# Side-chain swaps in a nanobody against a DUF982 protein

Our starting design is a nanobody of 119 residues, modeled against a largely helical face of a DUF982 domain-containing protein from Rhizobiaceae. All the structures here are computed, and every effect on binding is an estimate that no experiment has checked.

Target sequence: MKLTRWTEPVEVNFDTTNKNVIAGPFDALALLTEDWPHTRGLNFVRARSACRAALDGRKSPEEARKCFEDAVSEARRQKPH

Starting design: EVQLVESGGGVVQPGRSLRLSCAASGFIANVLWTSWVRQAPGKGLEWIGDIAIDGDTDYNPSLKSLVTISRDDSTNTLYLQMNSLRAEDTAIYYCAKFYISGGRLAALWGKGTLVTVSS

Co-folded model of the target and the binder:
């Protein structure tokens, strides 16, 4: 399977991850699946779907990047405290 | 070698419902998601829907009202429920598991099960 990278990676800094820079839909999907914080809203669901679609060739990698950024923003806005 | 086996296909009349099954013969580590996909005669592959490891589902918008993906964790079996079948739903139906192997995305495909919708 061919792994596609984003032109610009997305920086993610949750205390639970050693992956501060996410370079494409595969790494994004792995993070969404394994180490995502408790804040899991609509954008979390859409980001997983978009990353799967990108890996399967149904959406562009850049569409998935946008959805992933939205999920990151969602998690930050809804952090406890 | 782990295999995926689809079953439940056959000839069915228009308007009827059908449930397909997909069973794995063994354990696959690091699964990210599983898909149902179909291929009608003379056409390419058409994505039906996905199920994530936590059970969350997503569907092809053109099929969403007609299909439901579910699973039974006690039997390690995935299901595709199809309702209001039409002749255009005649296809070979496949399940596929997508997983991490050696730092890469890998896929395991079943052999497919034929559904024929005919009066």
């Amino acid at each position: 399977m061919k792994l596609t990278r984003w032109t610009e990676p997305v920086e993610v800094n949750f205390d639970t991850t050693n992956k501060n820079v996410i370079a494409g839909p595969f790494d994004a999907l792995a993070l969404l699946t394994e180490d995502w914080p408790h804040t899991r809203g609509l954008n979390f669901v859409r980001a997983r779907s978009a990353c799967r679609a990108a890996l399967d060739g149904r959406k562009s990698p850049e569409e998935a990047r946008k959805c992933f950024e939205d999920a990151v923003s969602e998690a930050r806005r809804q952090k406890p405290h | 070698e782990v295999q995926l086996v689809e079953s439940g296909g056959g000839v069915v009349q228009p308007g009827r419902s059908l449930r397909l099954s997909c069973a794995a013969s063994g354990f696959i580590a690091n699964v990210l998601w599983t898909s149902w996909v179909r291929q009608a005669p003379g056409k390419g592959l058409e994505w039906i829907g996905d199920i994530a490891i936590d059970g969350d589902t997503d569907y092809n918008p053109s099929l969403k009202s007609l299909v439901t993906i579910s699973r039974d964790d006690s039997t390690n079996t995935l299901y595709l429920q199809m309702n209001s079948l039409r002749a255009e739903d005649t296809a070979i139906y496949y399940c596929a598991k997508f997983y991490i192997s050696g730092g890469r995305l890998a896929a395991l495909w079943g052999k497919g099960t034929l559904v024929t919708v005919s009066s």

Residues are numbered sequentially along each chain, without an antibody numbering scheme. From the binder's CDR1, L32 rests on target L29 and T33, while W33 lies against target L29, R52 and L55. From CDR2, D50, D54 and D56 form salt bridges with a group of target arginines, R48, R52 and R58. In the same loop, I53 meets target T33, and D58 makes a hydrogen bond to target S49. From CDR3, F98, I100 and L105 together cover target M1, F26 and L55, and framework W47 leans on target R58. Each variant is made from, and compared with, the best design so far, which we call the working design.

1. We begin with D54F in CDR2, where the aspartate forms a salt bridge with target R48. Predicted affinity is far lower. The variant has no reliable placement on the target, so we can only infer the cause: phenylalanine removes a charge pair and brings a bulky, nonpolar ring toward an arginine.

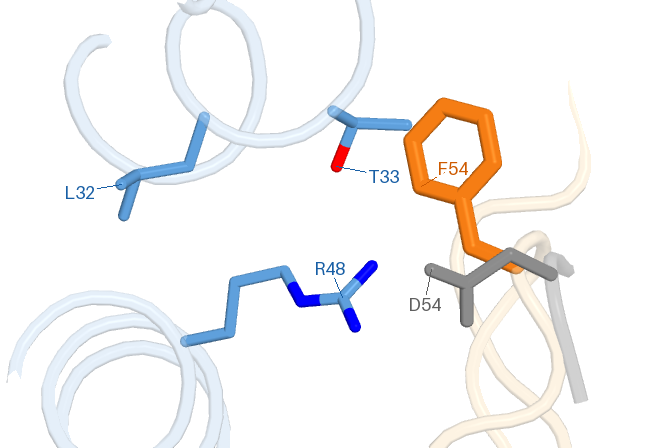
D54F laid onto the earlier design's pose near target L32, T33 and R48, with the old side chain gray, the new one orange and target residues blue. The close-ups each come from a single predicted structure, whose polar contacts are dashed; only those that persist from model to model count as bonds in the text.

2. The swap A52Q lengthens a CDR2 alanine that only grazes target R48 and R52. This variant is predicted to bind much worse, and its position on the target is uncertain. Glutamine may need more room than this spot offers, and it brings no charge to attract the arginines in return.

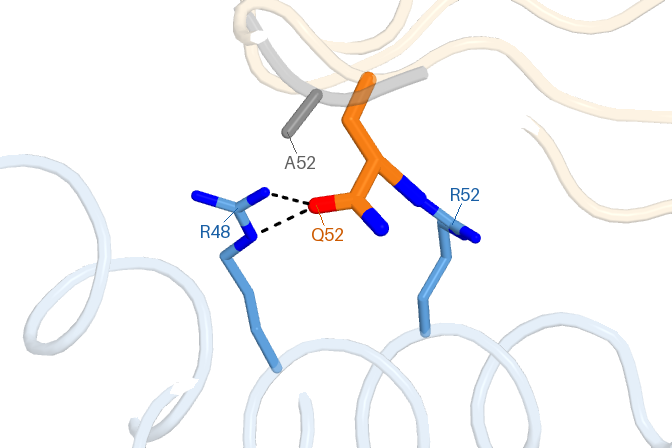
A52Q with target R48 and R52.

3. In CDR3, I100D replaces an isoleucine that rests against target F26. The swap is predicted to be deleterious, and no dependable bound arrangement emerges. A likely reason is that the aromatic ring suits a hydrocarbon neighbor, whereas aspartate must shed water to sit there and gains little for it.

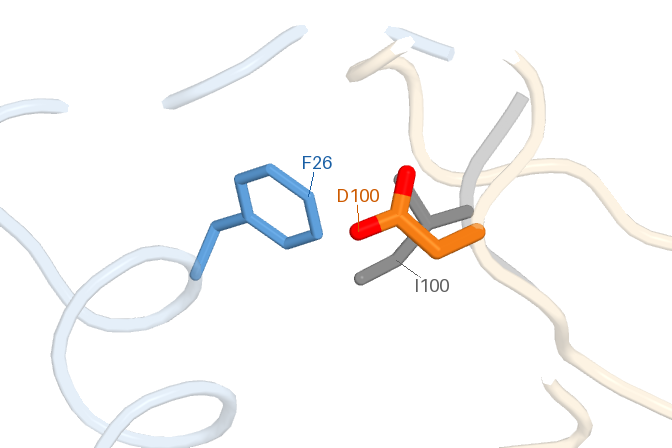
I100D overlaid on the earlier design's pose, beside target F26.

4. With A52Y, an aromatic ring takes the place of the CDR2 alanine at the edge of target R48 and R52. Predicted affinity is much lower, and the modeled complex is too uncertain to assign contacts. Tyrosine can stack against arginine, but like glutamine it is uncharged and perhaps too large for this space.

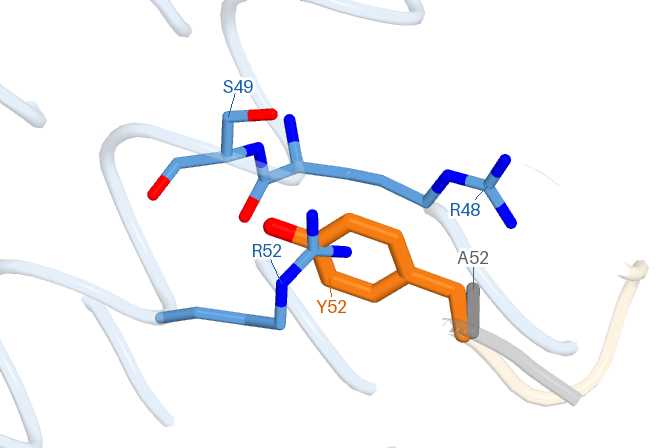
A52Y set onto the earlier design's pose, with target R48, S49 and R52.

5. Now consider W33K in CDR1. The tryptophan spans target L29, R52 and L55, and exchanging it is predicted to be strongly deleterious. We get no trustworthy picture of the new interface. The broad indole ring presumably serves both the leucines and the arginine, while a slender lysine covers less surface and brings positive charge toward target R52.

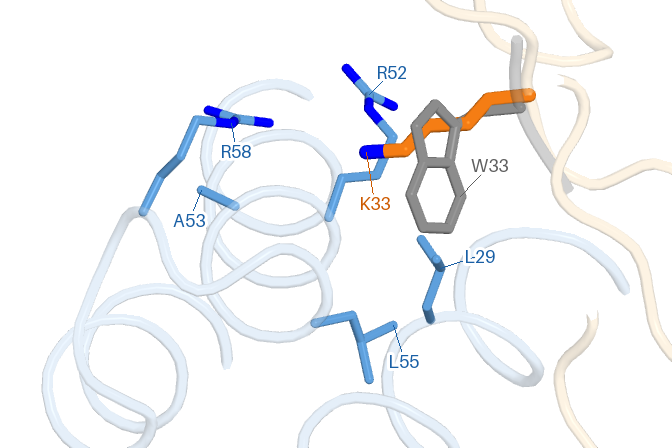
W33K on the earlier design's pose, among target L29, R52, A53, L55 and R58.

6. Next door in CDR1, L32N changes the leucine that lies against target L29 and T33. The nanobody is predicted to bind far worse and has no well-defined seat on the target. Asparagine branches much as leucine does but is polar, which suggests that this position depends on nonpolar surface.

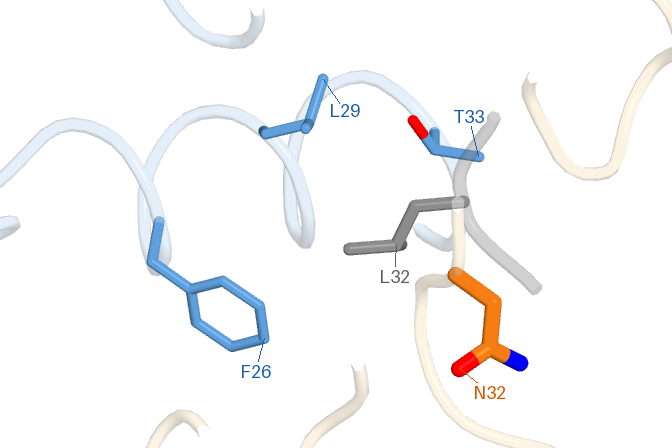
L32N with target F26, L29 and T33.

7. The swap D50Y acts on a CDR2 aspartate that lies against target R52 and forms salt bridges with both target R52 and R58. Predicted affinity is far lower, so the starting sequence remains our working design. The variant's placement is unresolved, but tyrosine cannot supply those charge pairs, and its ring may also crowd the arginines.

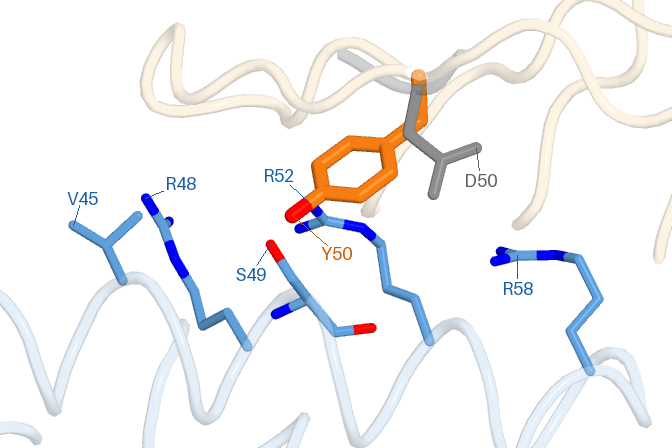
D50Y laid onto the earlier design's pose, with target V45, R48, S49, R52 and R58.

8. In CDR1, N30H replaces an asparagine that has no lasting contact with the target. This variant is predicted to bind better and becomes the working design. The histidine lies against target E34 and makes a hydrogen bond to it. Its ring probably offers both the reach and the hydrogen-bond donor needed to draw this glutamate into the interface.

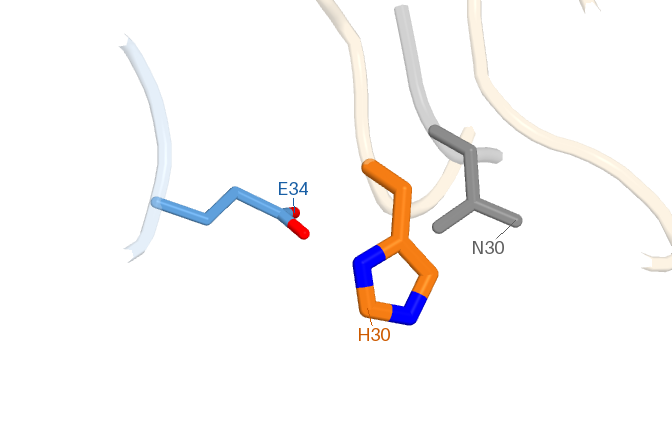
N30H beside target E34.

9. Over in CDR3, R104T shortens an arginine that only brushes target F26. The swap is predicted to be beneficial, and we carry it forward with N30H. Threonine makes only glancing contact with target M1, L3 and F26, so the contacts do not explain the gain. One possibility is that a long, charged side chain is a burden next to this nonpolar patch.

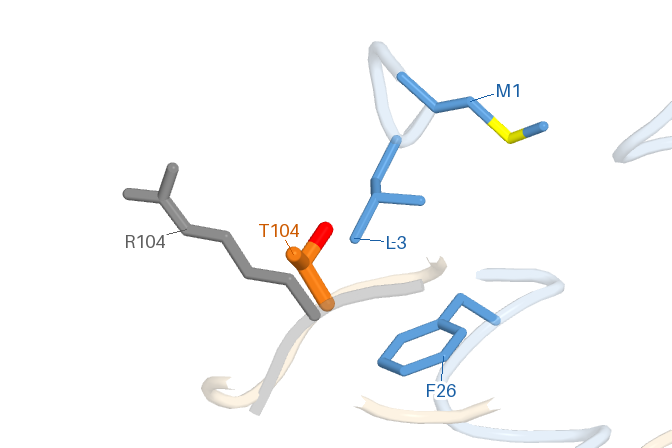
R104T with target M1, L3 and F26.

10. We return to D54F, now in a working design whose CDR2 aspartate pairs with target R40 as well as R48. Predicted affinity is again much lower, with no reliable bound orientation. Seeing this in both backgrounds supports the idea that the arginines need an acidic partner here, although the bulk of the ring could also contribute.

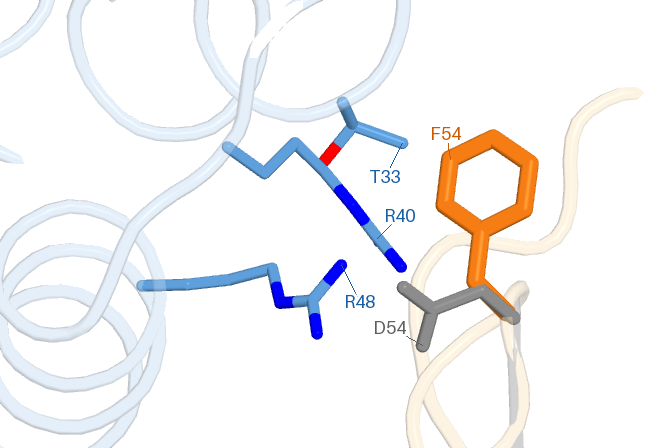
D54F overlaid on the earlier design's pose, with target T33, R40 and R48.

11. The swap A52D puts a carboxylate on the CDR2 alanine, which in the working design rests against target R48. Predicted affinity is higher, and the working design takes on this swap too. The aspartate forms salt bridges with target R48 and R52. Nearby, binder D56 now lies against target V45, and binder D58 gains a salt bridge to target R52. Unlike glutamine or tyrosine, aspartate seems both compact enough to fit and suitably charged for its neighbors.

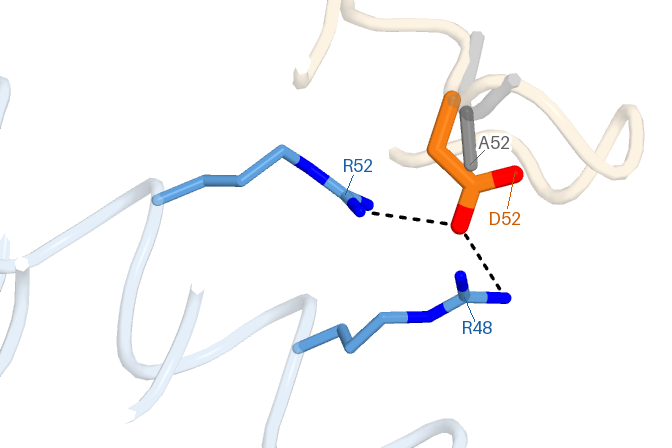
A52D with target R48 and R52.

12. Back in CDR1, H30T exchanges the histidine that touches and hydrogen-bonds to target E34. The variant is predicted to bind much worse, so histidine stays. Threonine still touches the glutamate, but the hydrogen bond is gone, and binder I100 loses its contact with target A30. Like the original asparagine, threonine may be too short to place a donor where it is needed.

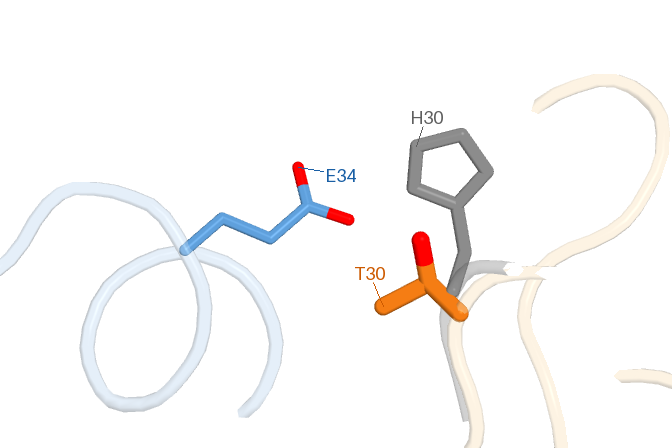
H30T beside target E34.

13. With D52Q, a longer, neutral amide replaces the CDR2 aspartate that bridges target R48 and R52. This is predicted to be strongly deleterious, and we keep the aspartate. Glutamine lies against both arginines without forming salt bridges. Binder F98 gains contact with target M1, but binder H30 loses its hold on target E34, and binder I53 leaves target T33. The missing charge and extra length appear to shift the interface well beyond the swapped residue.

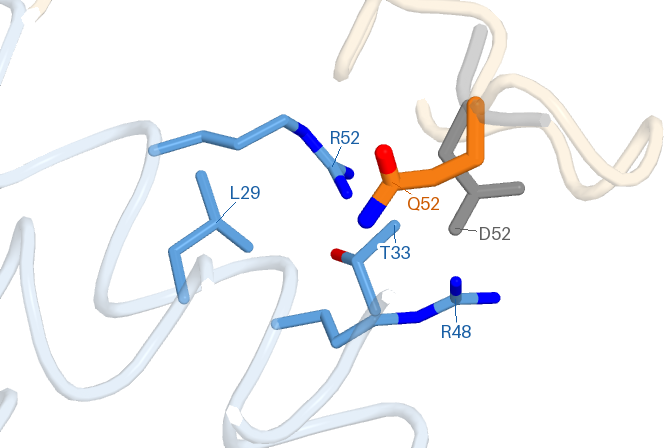
D52Q with target L29, T33, R48 and R52.

14. Also in CDR2, I53N changes the isoleucine that sits against target T33. Predicted affinity is far lower, and the asparagine makes only faint contact with that threonine. Although threonine is polar, it also carries a methyl group, and isoleucine probably gives it a snug nonpolar contact that an amide cannot reproduce.

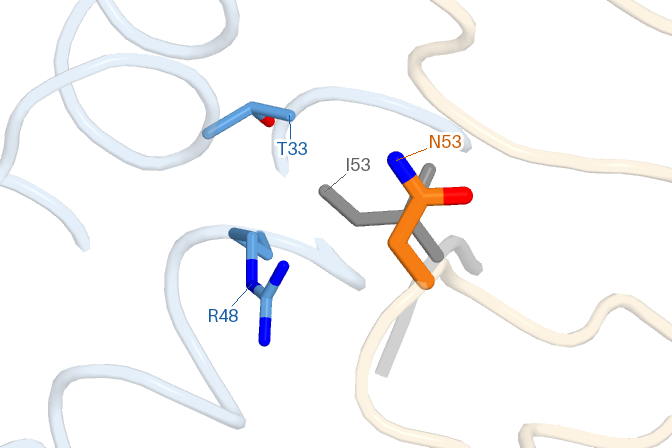
I53N with target T33 and R48.

15. The swap L32Y enlarges the CDR1 leucine, which in the working design touches target F26, L29 and T33. The resulting nanobody is predicted to bind far worse and cannot be placed with any certainty. Tyrosine may overfill the site or bury its hydroxyl without a partner. Together with L32N, this points to a need for both moderate size and nonpolar character.

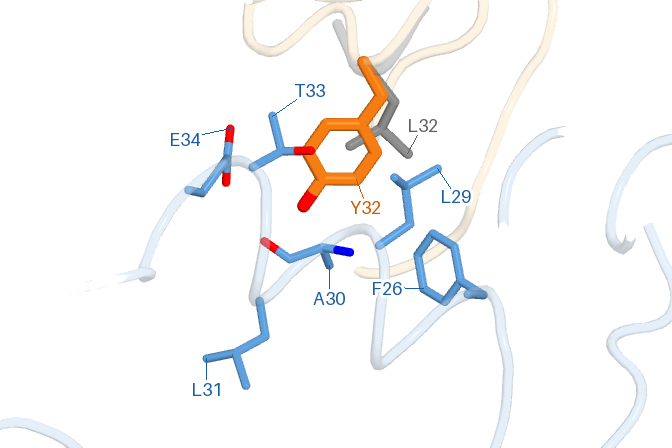
L32Y on the earlier design's pose, among target F26, L29, A30, L31, T33 and E34.

16. At the base of CDR3, F98P replaces a phenylalanine that has no persistent target contact in the working design. The swap is predicted to be highly deleterious, leaves the binding mode unresolved, and is set aside. Lost contacts do not account for this. Proline restricts the backbone and lacks an amide hydrogen, so it may distort the loop that presents binder I100 and L105.

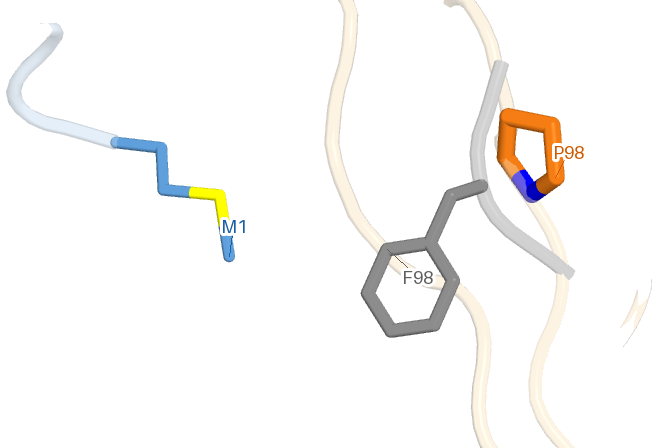
F98P laid onto the earlier design's pose, with target M1.

The best design of the series carries N30H, A52D and R104T. It is predicted to bind far better than the starting design, and its interface is modeled with confidence.

Final design: EVQLVESGGGVVQPGRSLRLSCAASGFIAHVLWTSWVRQAPGKGLEWIGDIDIDGDTDYNPSLKSLVTISRDDSTNTLYLQMNSLRAEDTAIYYCAKFYISGGTLAALWGKGTLVTVSS

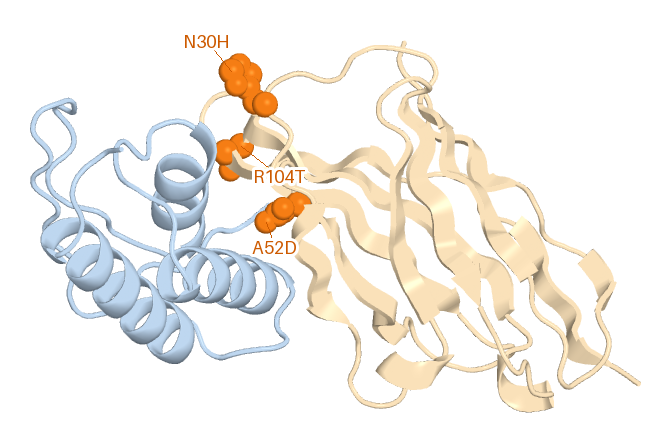
The whole final complex, with the target pale blue, the binder pale orange and the side chains that differ from the start as orange spheres.

So what does this target want from a binder? The predictions first favor short, acidic side chains facing its arginines. Binder D50, D52, D54, D56 and D58 together pair with target R40, R48, R52 and R58. At binder position 52, aspartate ranks above alanine, and alanine well above glutamine or tyrosine.

They also favor well-fitted nonpolar contacts beside that charged patch. On the binder, this means leucine at 32, tryptophan at 33 and isoleucine at 53 and 100, covering target F26, L29, A30, T33 and L55. Binder W47 and L105 add to the modeled packing, though no variant tests them. Histidine at binder position 30 supplies a hydrogen bond to target E34, and threonine is preferred to arginine at binder position 104, for reasons that remain unclear.

The changes to avoid in the binder, by these predictions, are aromatic rings in place of the aspartates, polar or charged groups at the nonpolar contacts, a residue as large as tyrosine at position 32, and proline at the base of CDR3.